# Antibody Fv variants against a HicB-like antitoxin

The target was a protein containing a HicB-like antitoxin domain, of the kind found in toxin-antitoxin systems; the sequence used may be just one domain of it. The site centred on a helical stretch that mixes aromatic and charged side chains, together with the loop that follows it.

Target sequence: MRYAIVIEKSESNFSAYVPDLPGCIATGATVAEVESEIREAIAFHLEGMREDGMPPPMPQSQVEYVDIAA

Starting antibody Fv: VH: EVQLVESGAEVKKPGSSVKVSCKASGGTFIIYHISWVRQAPGQGLEWMGRIWAYNGETRYAQKFQGRVTITADESTSTAYMELSSLRSEDTAVYYCARLGPQDDGGGMAYWGQGTTVTVSS VL: QSALTQPASVSGSLGQSVTISCTGTSSEFGDLGSVSWYQQHPGKAPNLMIHDSTRPSGVSNRFSGSKSGNTASLTISGLQAEDEADYYCSSSNEETYRVFGGGTKLTVL

Here is the predicted structure of the unmutated complex.
Amino acid sequence: MRYAIVIEKSESNFSAYVPDLPGCIATGATVAEVESEIREAIAFHLEGMREDGMPPPMPQSQVEYVDIAA
Amino acid sequence: EVQLVESGAEVKKPGSSVKVSCKASGGTFIIYHISWVRQAPGQGLEWMGRIWAYNGETRYAQKFQGRVTITADESTSTAYMELSSLRSEDTAVYYCARLGPQDDGGGMAYWGQGTTVTVSS
Amino acid sequence: QSALTQPASVSGSLGQSVTISCTGTSSEFGDLGSVSWYQQHPGKAPNLMIHDSTRPSGVSNRFSGSKSGNTASLTISGLQAEDEADYYCSSSNEETYRVFGGGTKLTVL
């Protein structure tokens, strides 16, 4: 199963969130670190849903880049 | 290594409230999903509710709806359970519990030592 | 009025196998959600033995779990004296959230 993530650069850090899993977030000093942290966060989030008896939401988000004329 | 340490035993009068704390240490995501389970003397386990610490989202068993409040403080890695309008039948050991690692299939793998709450007049 | 029914007690001889059942009522559960089994010795916190069919690290391979429809089973093979304890199943769904069965006392003869 595959979830889209969005990585944002802040002042001295990176953060990630998962559009299809509201509240599932992670931070890291580098992109590689935040990718590792968000992967672990997703795993824990899905386990929490399973404990609650909730089916995991289907991955439905897609991230696109749209070109805008300068 | 994840460890959960609960606050000490309490003796309460009927009609009062009790607030039990559960401090987590070790590991990553140490208070991510915390459940509260109680056990009256000689009785079975009873799920009370849980919290997702990252957003404060709670679910409570119907029996406790309106009397139980579960909160978490990420800065101190501590979860709390408050039970109000205490009655003698609320005398029990109160446990906090946390999910195990995904590699172990999940479930409540880590438990506090239990907090005895006695409600007597 | 537990939504999960367990036998009150089971017994088995040293070295034998026992199976403890956990059944959801049709009015509370259709098929069981994820099922966990907890062992509890007197005066101790519960200990997770099985989540669905998976054993946590450190749990003996003498413990196994299975599920079919609205019934789950915990099987303990090669019974040992320390297996004498109370055993609880737990399951959930979106309607009932998490619930525990009433518990089963295992006596090792």
């Amino acid at each position: 199963m595959r979830y889209a993530i969005v990585i944002e650069k802040s002042e001295s850090n990176f953060s990630a969130y998962v559009p299809d899993l509201p509240g599932c977030i992670a931070t890291g000093a580098t992109v590689a670190e935040v990718e590792s942290e968000i992967r672990e966060a997703i795993a824990f989030h899905l386990e929490g849903m399973r404990e609650d008896g909730m089916p995991p939401p289907m991955p439905q988000s897609q991230v696109e880049y749209v070109d805008i004329a300068a | 290594e994840v460890q959960l340490v609960e606050s000490g035993a309490e003796v309460k009068k009927p009609g009062s409230s009790v607030k039990v704390s559960c401090k987590a240490s070790g590991g990553t995501f140490i208070i991510y999903h915390i459940s509260w389970v109680r056990q009256a003397p000689g009785q079975g386990l009873e799920w009370m509710g849980r919290i997702w610490a990252y957003n404060g989202e709670t679910r409570y068993a119907q029996k406790f709806q309106g009397r139980v409040t579960i909160t978490a403080d990420e800065s101190t890695s501590t979860a709390y359970m408050e039970l109000s309008s205490l009655r003698s039948e609320d005398t029990a050991v109160y446990y906090c519990a946390r999910l195990g690692p995904q590699d172990d299939g999940g479930g409540m793998a880590y438990w506090g030592q239990g907090t005895t709450v006695t409600v007597s007049s | 009025q537990s939504a999960l029914t367990q036998p009150a007690s089971v017994s088995g001889s040293l070295g034998q196998s026992v199976t403890i059942s956990c059944t959801g009522t049709s009015s509370e559960f259709g098929d069981l959600g994820s099922v966990s089994w907890y062992q509890q010795h007197p005066g101790k916190a519960p200990n997770l033995m099985i989540h669905d069919s998976t054993r946590p690290s450190g749990v003996s391979n003498r413990f196994s779990g299975s599920k079919s429809g609205n019934t789950a089973s915990l099987t303990i093979s090669g019974l040992q004296a320390e297996d004498e304890a109370d055993y609880y199943c737990s399951s959930s769904n979106e309607e009932t959230y998490r619930v525990f069965g009433g518990g089963t006392k295992l006596t090792v003869l």

Residues are numbered sequentially along each chain, not by an antibody scheme, and antibody residues are marked VH or VL. All structures and binding outcomes here came from computation, and none was measured. Each mutant was compared with the parent sequence, meaning the best design up to that point.

## VH His33 to Tyr and VH Trp52 to Tyr

This pair of changes left predicted binding about the same. In CDR-H1, VH Tyr33 kept the histidine's contacts with target Gly48 and Glu51 and its hydrogen bond to target Asp52. In CDR-H2, VH Tyr52 exchanged packing against target His45 and Met49 for hydrogen bonds to their backbone. The new rings apparently stood in for the old ones, and the parent sequence was retained.

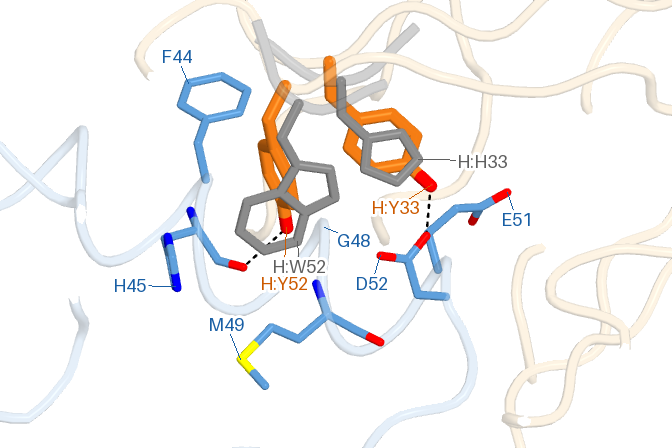
VH His33 to Tyr and Trp52 to Tyr near target His45, Gly48 and Asp52, with old side chains gray, new ones orange and target residues blue. These views use one predicted model apiece and draw its polar contacts as dashes; some don't hold up in repeat predictions, and the text doesn't count them.

## VH Arg98 to Gly and VL His51 to Leu

The calculation was largely indifferent to these changes, and neither was kept. VH position 98 made no steady target contact with either residue. In the framework, VL Leu51 rested against target Arg50, which the histidine had only grazed, while VH Trp52 lost contact with target Met49.

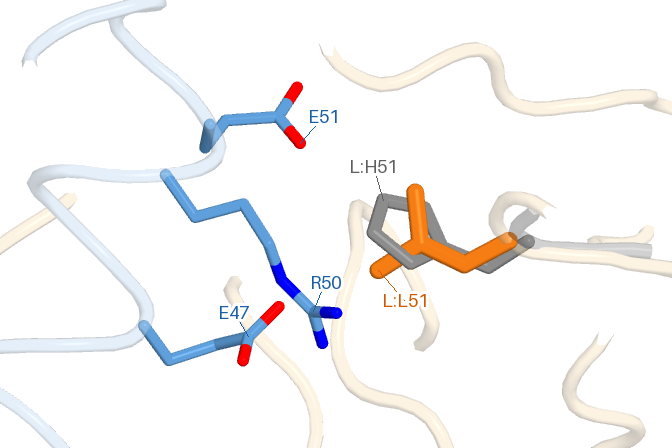
VL His51 to Leu beside target Glu47, Arg50 and Glu51.

## VH Gln102 to Pro

Proline at this CDR-H3 position was predicted to boost binding and was carried forward. It kept the glutamine's contacts with target Ala43 and Glu47 and added target Phe44. Its compact, nonpolar ring probably suited the aromatic surface, and may also have stiffened the loop.

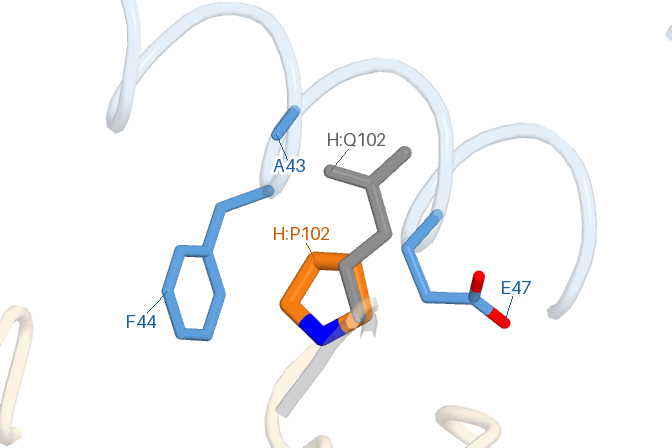
VH Gln102 to Pro beside target Ala43, Phe44 and Glu47.

## VH Tyr54 to Ser, VH Arg59 to Lys and VH Gly107 to Glu

This mutant was strongly disfavored by the calculation and was dropped. VH Tyr54 had touched target Gly23 and hydrogen-bonded to target His45, while VH Arg59 had only brushed target Met54. No reliable complex was obtained, leaving the cause uncertain, although VH Glu107 would have put a negative charge near target Glu47 and Glu51.

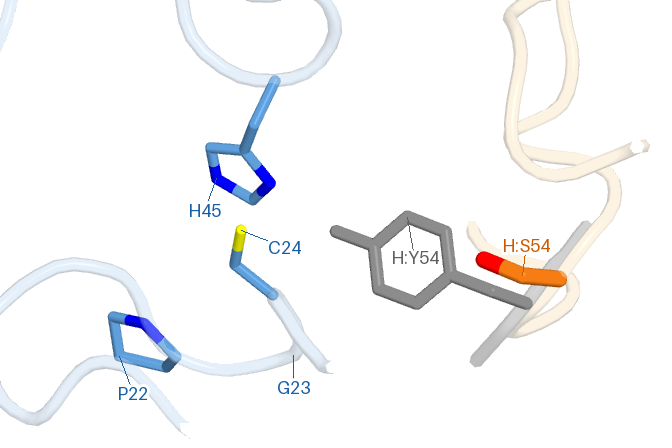
VH Tyr54 to Ser near target Pro22, Gly23 and His45.

## VH Ile31 to Phe, VH His33 to Tyr and VL Thr96 to Leu

These changes made a better predicted binder, and all three entered the parent sequence. VH Phe31 reached target Glu40 and Ala41, whereas isoleucine had made no steady contact. VH Tyr33 kept the hydrogen bond to target Asp52 and added packing there. VL position 96 stayed off the target. The larger CDR-H1 rings plausibly covered more of the helix, but no change was tested alone.

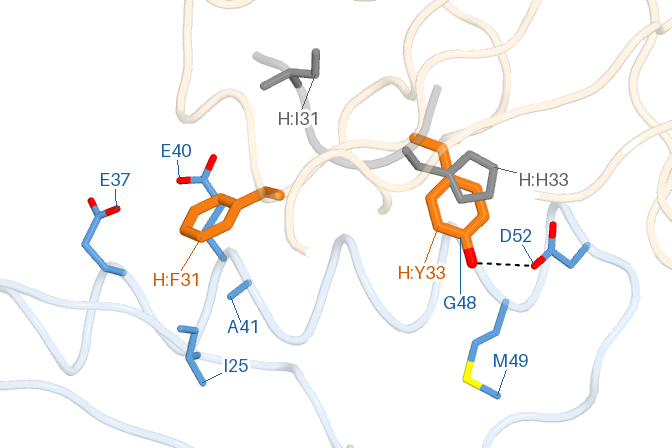
VH Ile31 to Phe and His33 to Tyr near target Glu40, Ala41, Gly48 and Asp52.

## VH Trp52 to Phe and VH Tyr54 to Gly

The calculation strongly favored this pair, and both changes were kept. VH Phe52 retained contact with target His45 and gained target Gly23, while VH Gly54 gave up most of the tyrosine's packing. Nearby, VH Ile30 met target Ile25, VH Phe31 reached target Phe44, and VH Asn55 hydrogen-bonded to the backbone of target Pro22. A less bulky CDR-H2 may have let these neighbours settle closer.

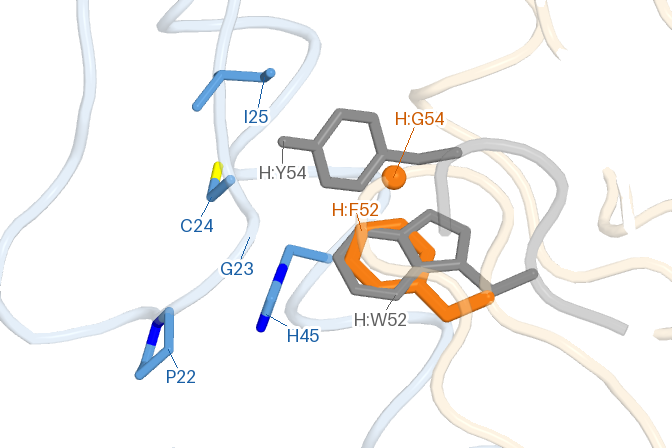
VH Trp52 to Phe and Tyr54 to Gly near target Gly23, Ile25 and His45.

## VH Phe52 to Pro, VH Arg59 to His and VH Gly107 to Leu

This combination was a far poorer predicted binder and was set aside. It could not be placed confidently on the target. Proline removed the aromatic ring that had lain against target Gly23 and His45, a possible cause, while VH Arg59 and Gly107 had made only glancing contacts.

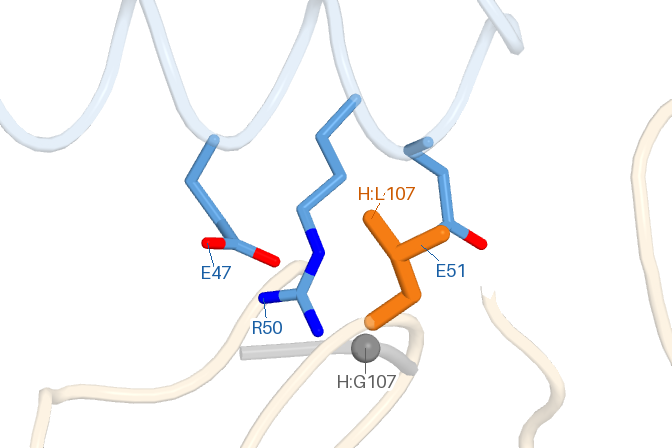
VH Gly107 to Leu, overlaid on the parent pose, near target Glu47, Arg50 and Glu51.

## VH Phe31 to Arg, VH Arg50 to Tyr and VL His51 to Tyr

Together these changes were predicted to diminish binding sharply, and none was kept. In the parent sequence, VH Phe31 covered target Ala26, Glu40, Ala41 and Phe44, VH Arg50 formed a salt bridge with target Asp52, and VL His51 touched target Arg50. Tyrosine could not have supplied that salt bridge, but without a dependable model the loss could not be assigned.

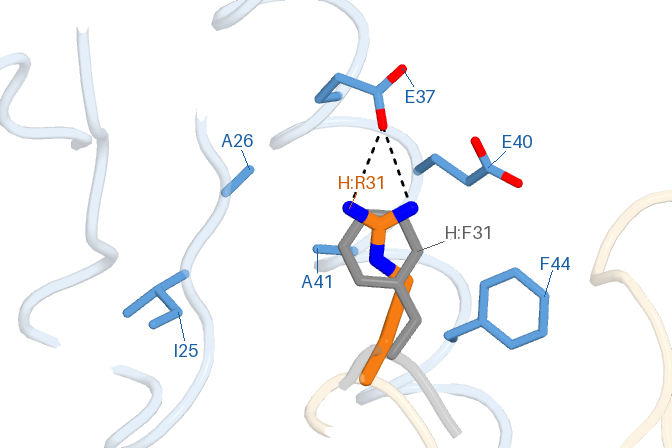
VH Phe31 to Arg near target Ala26, Glu40, Ala41 and Phe44.

## VH Gly54 to Ser, VL Glu94 to Asp and VL Arg98 to Gln

The calculation heavily disfavored this mutant, so the parent sequence stood. Its binding geometry was uncertain. Of the original residues, only VL Arg98 in CDR-L3 had been firmly engaged, holding target Glu51 through packing, a salt bridge and a backbone hydrogen bond. Removing its charge was a plausible, though unisolated, cause.

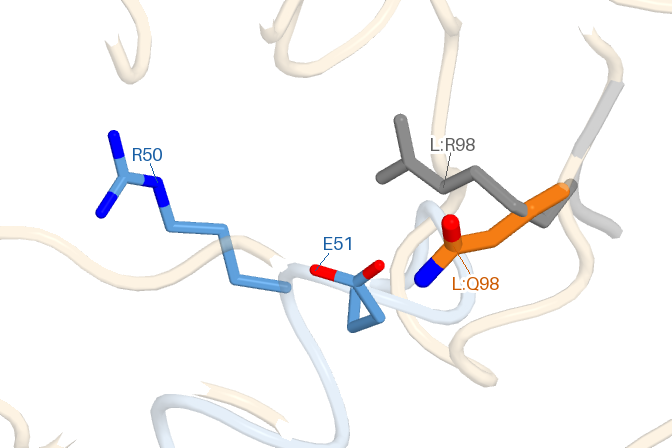
VL Arg98 to Gln, overlaid on the parent pose, near target Arg50 and Glu51.

## VH Gly107 to Arg

Arginine here was predicted to diminish binding and was not adopted. Where glycine had hardly reached the target, it formed salt bridges with target Glu47 and Glu51 and lay against target Arg50. However, target Arg50 lost its salt bridge to VL Asp52 and its backbone hydrogen bond to VL Ser34. The new side chain seemingly displaced interactions worth more than those it added.

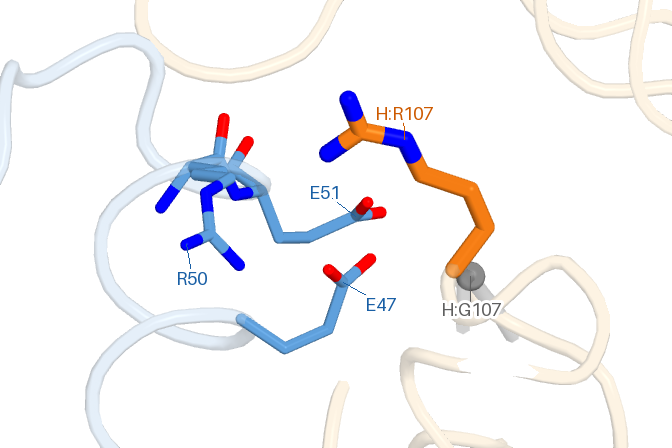
VH Gly107 to Arg among target Glu47, Arg50 and Glu51.

## VH Phe31 to His and VH Gly107 to Phe

This mutant was a much poorer predicted binder and was discarded. VH His31 hydrogen-bonded to target Glu40 but no longer reached target Ala26. VH Phe107 pressed against target Gly48 and Glu51, while VH Tyr33 lost its hydrogen bonds to target Gly48 and Asp52. Bulk at VH position 107 may again have disturbed a neighbour.

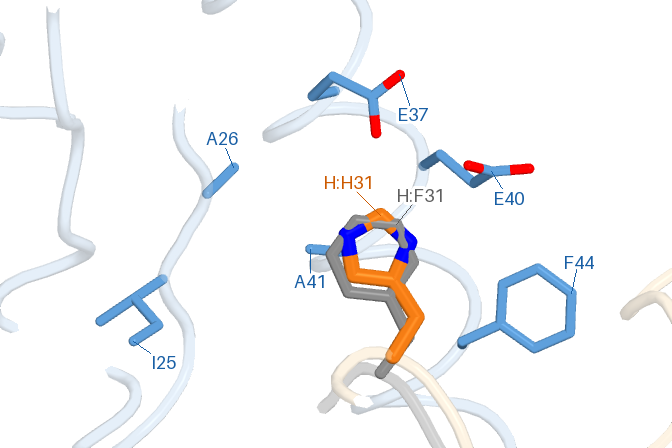
VH Phe31 to His near target Ala26, Glu40, Ala41 and Phe44.

## VH Arg98 to Gly and VH Leu99 to Val

These CDR-H3 changes were strongly disfavored by the calculation and were dropped. The shorter VH Val99 touched target Glu47 and Glu51 but lost target Phe44, and VH Tyr33 lost its hydrogen bonds to the target. VH Arg98 had only skimmed target Phe44. Glycine there had been tolerated earlier, which cast suspicion on the valine, although the surrounding sequence differed.

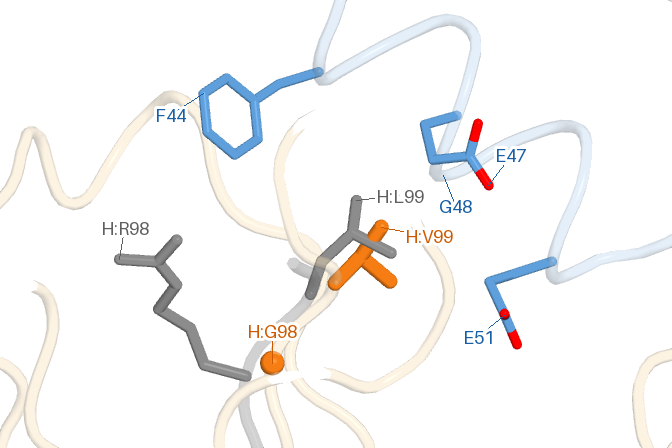
VH Arg98 to Gly and Leu99 to Val near target Phe44, Glu47 and Glu51.

## VH Phe52 to Glu and VH Gly107 to Tyr

Predicted binding fell steeply with this pair, which was not kept. No trustworthy pose emerged. Glutamate put a charge where a ring had met target Gly23 and His45, and tyrosine added bulk near target Glu47 and Glu51; either could have contributed.

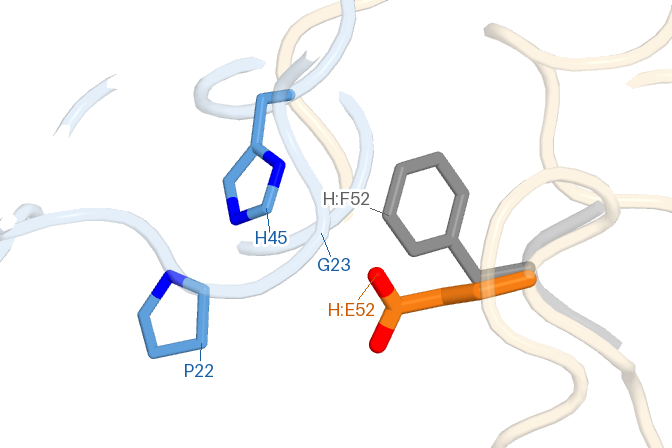
VH Phe52 to Glu, overlaid on the parent pose, near target Pro22, Gly23 and His45.

## VH Phe52 to Asp and VH Leu99 to His

The result was a far poorer predicted binder, and the parent sequence remained. Both changes put polar groups at nonpolar packing positions, one facing target Gly23 and His45, the other target Phe44 and Glu47. That mismatch may explain the outcome, but the modelled complex was too uncertain to show it.

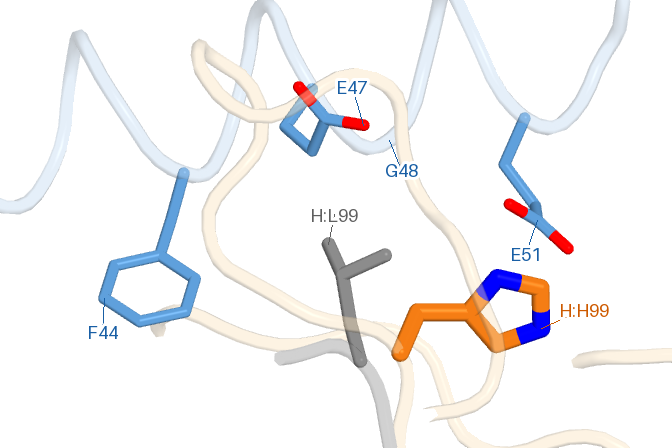
VH Leu99 to His, overlaid on the parent pose, near target Phe44 and Glu47.

## VH Leu99 to Val and VH Pro102 to His

This pair was predicted to diminish binding greatly and was rejected. Both original residues had rested on target Phe44 and Glu47. The mutant had no convincing placement, perhaps because CDR-H3 no longer fitted that face of the helix.

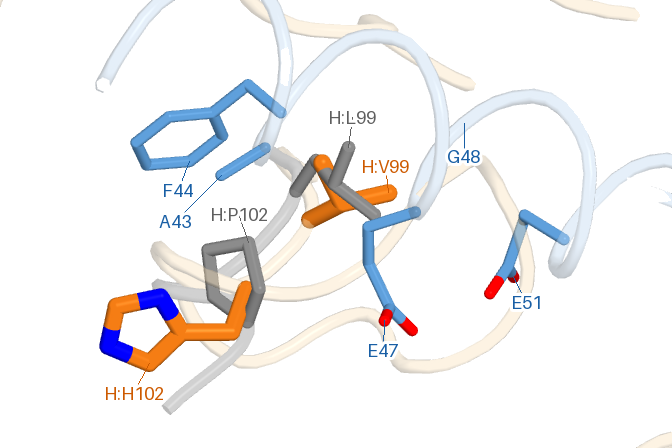
VH Leu99 to Val and Pro102 to His, overlaid on the parent pose, near target Ala43, Phe44 and Glu47.

## VH Phe31 to Arg and VH Tyr32 to Leu

The calculation disfavored these changes by a wide margin, and neither was kept. VH Arg31 made salt bridges with target Glu37 and Glu40 but lost target Ala26. VH Leu32 lacked the tyrosine's contact with target Phe44, and VH Leu99 also lost that ring. The added charge pairs apparently did not compensate for the missing nonpolar packing.

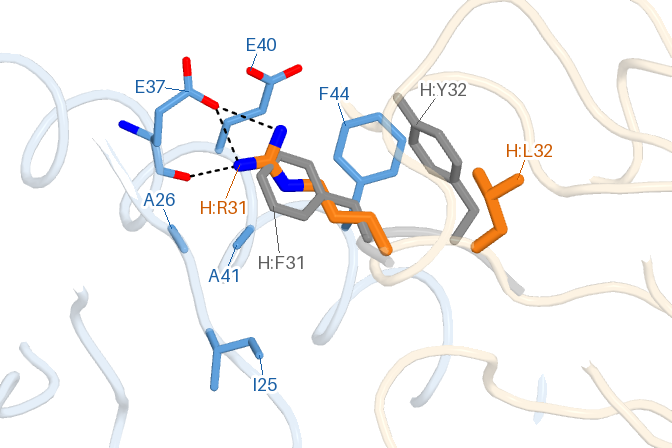
VH Phe31 to Arg and Tyr32 to Leu near target Glu37, Glu40 and Phe44.

## VH Gly100 to Leu

This single change gave a much poorer predicted binder and was not adopted. Like the glycine, leucine made only marginal target contact. Elsewhere, VH Tyr33 lost its packing against target Glu51 and its hydrogen bonds to target Gly48 and Asp52. The local contacts did not explain the result; glycine may permit a loop shape that leucine cannot.

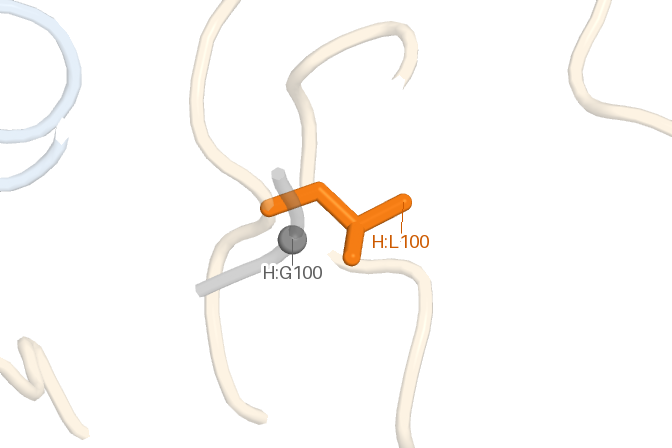
VH Gly100 to Leu, with no target residue near enough to draw.

## The final design and what the predictions favored

The best design carried VH Ile31 to Phe, His33 to Tyr, Trp52 to Phe, Tyr54 to Gly and Gln102 to Pro, plus VL Thr96 to Leu. It was a far better predicted binder than the start, with a confidently modelled interface.

Final sequence: VH: EVQLVESGAEVKKPGSSVKVSCKASGGTFIFYYISWVRQAPGQGLEWMGRIFAGNGETRYAQKFQGRVTITADESTSTAYMELSSLRSEDTAVYYCARLGPPDDGGGMAYWGQGTTVTVSS VL: QSALTQPASVSGSLGQSVTISCTGTSSEFGDLGSVSWYQQHPGKAPNLMIHDSTRPSGVSNRFSGSKSGNTASLTISGLQAEDEADYYCSSSNEELYRVFGGGTKLTVL

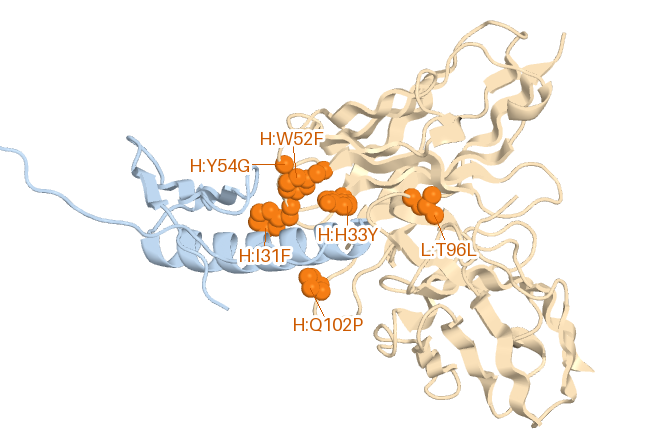
The final complex, with the target pale blue, the antibody pale orange and side chains that differ from the start as orange spheres.

The predictions favored aromatic and nonpolar side chains around target Phe44, supplied by VH Phe31, Tyr32, Leu99 and Pro102. Of these, only the proline was tested alone. Beside target Gly23 and His45, they favored a trimmed CDR-H2 that combined VH Phe52 with Gly54.

The charged end of the helix was matched by complementary partners: VL Asp52 and Ser34 for target Arg50, VL Arg98 for target Glu51, and VH Arg50 and Tyr33 for target Asp52.

Mutants that put charged or polar residues at VH positions 31 or 99, put acids at VH position 52, shortened VH Leu99 or removed a salt-bridging arginine were disfavored, though always alongside other changes. Replacing VH Gly100 or Gly107 was disfavored even alone. The predictions therefore favored keeping both glycines and avoiding larger side chains that gain contacts at the expense of existing ones.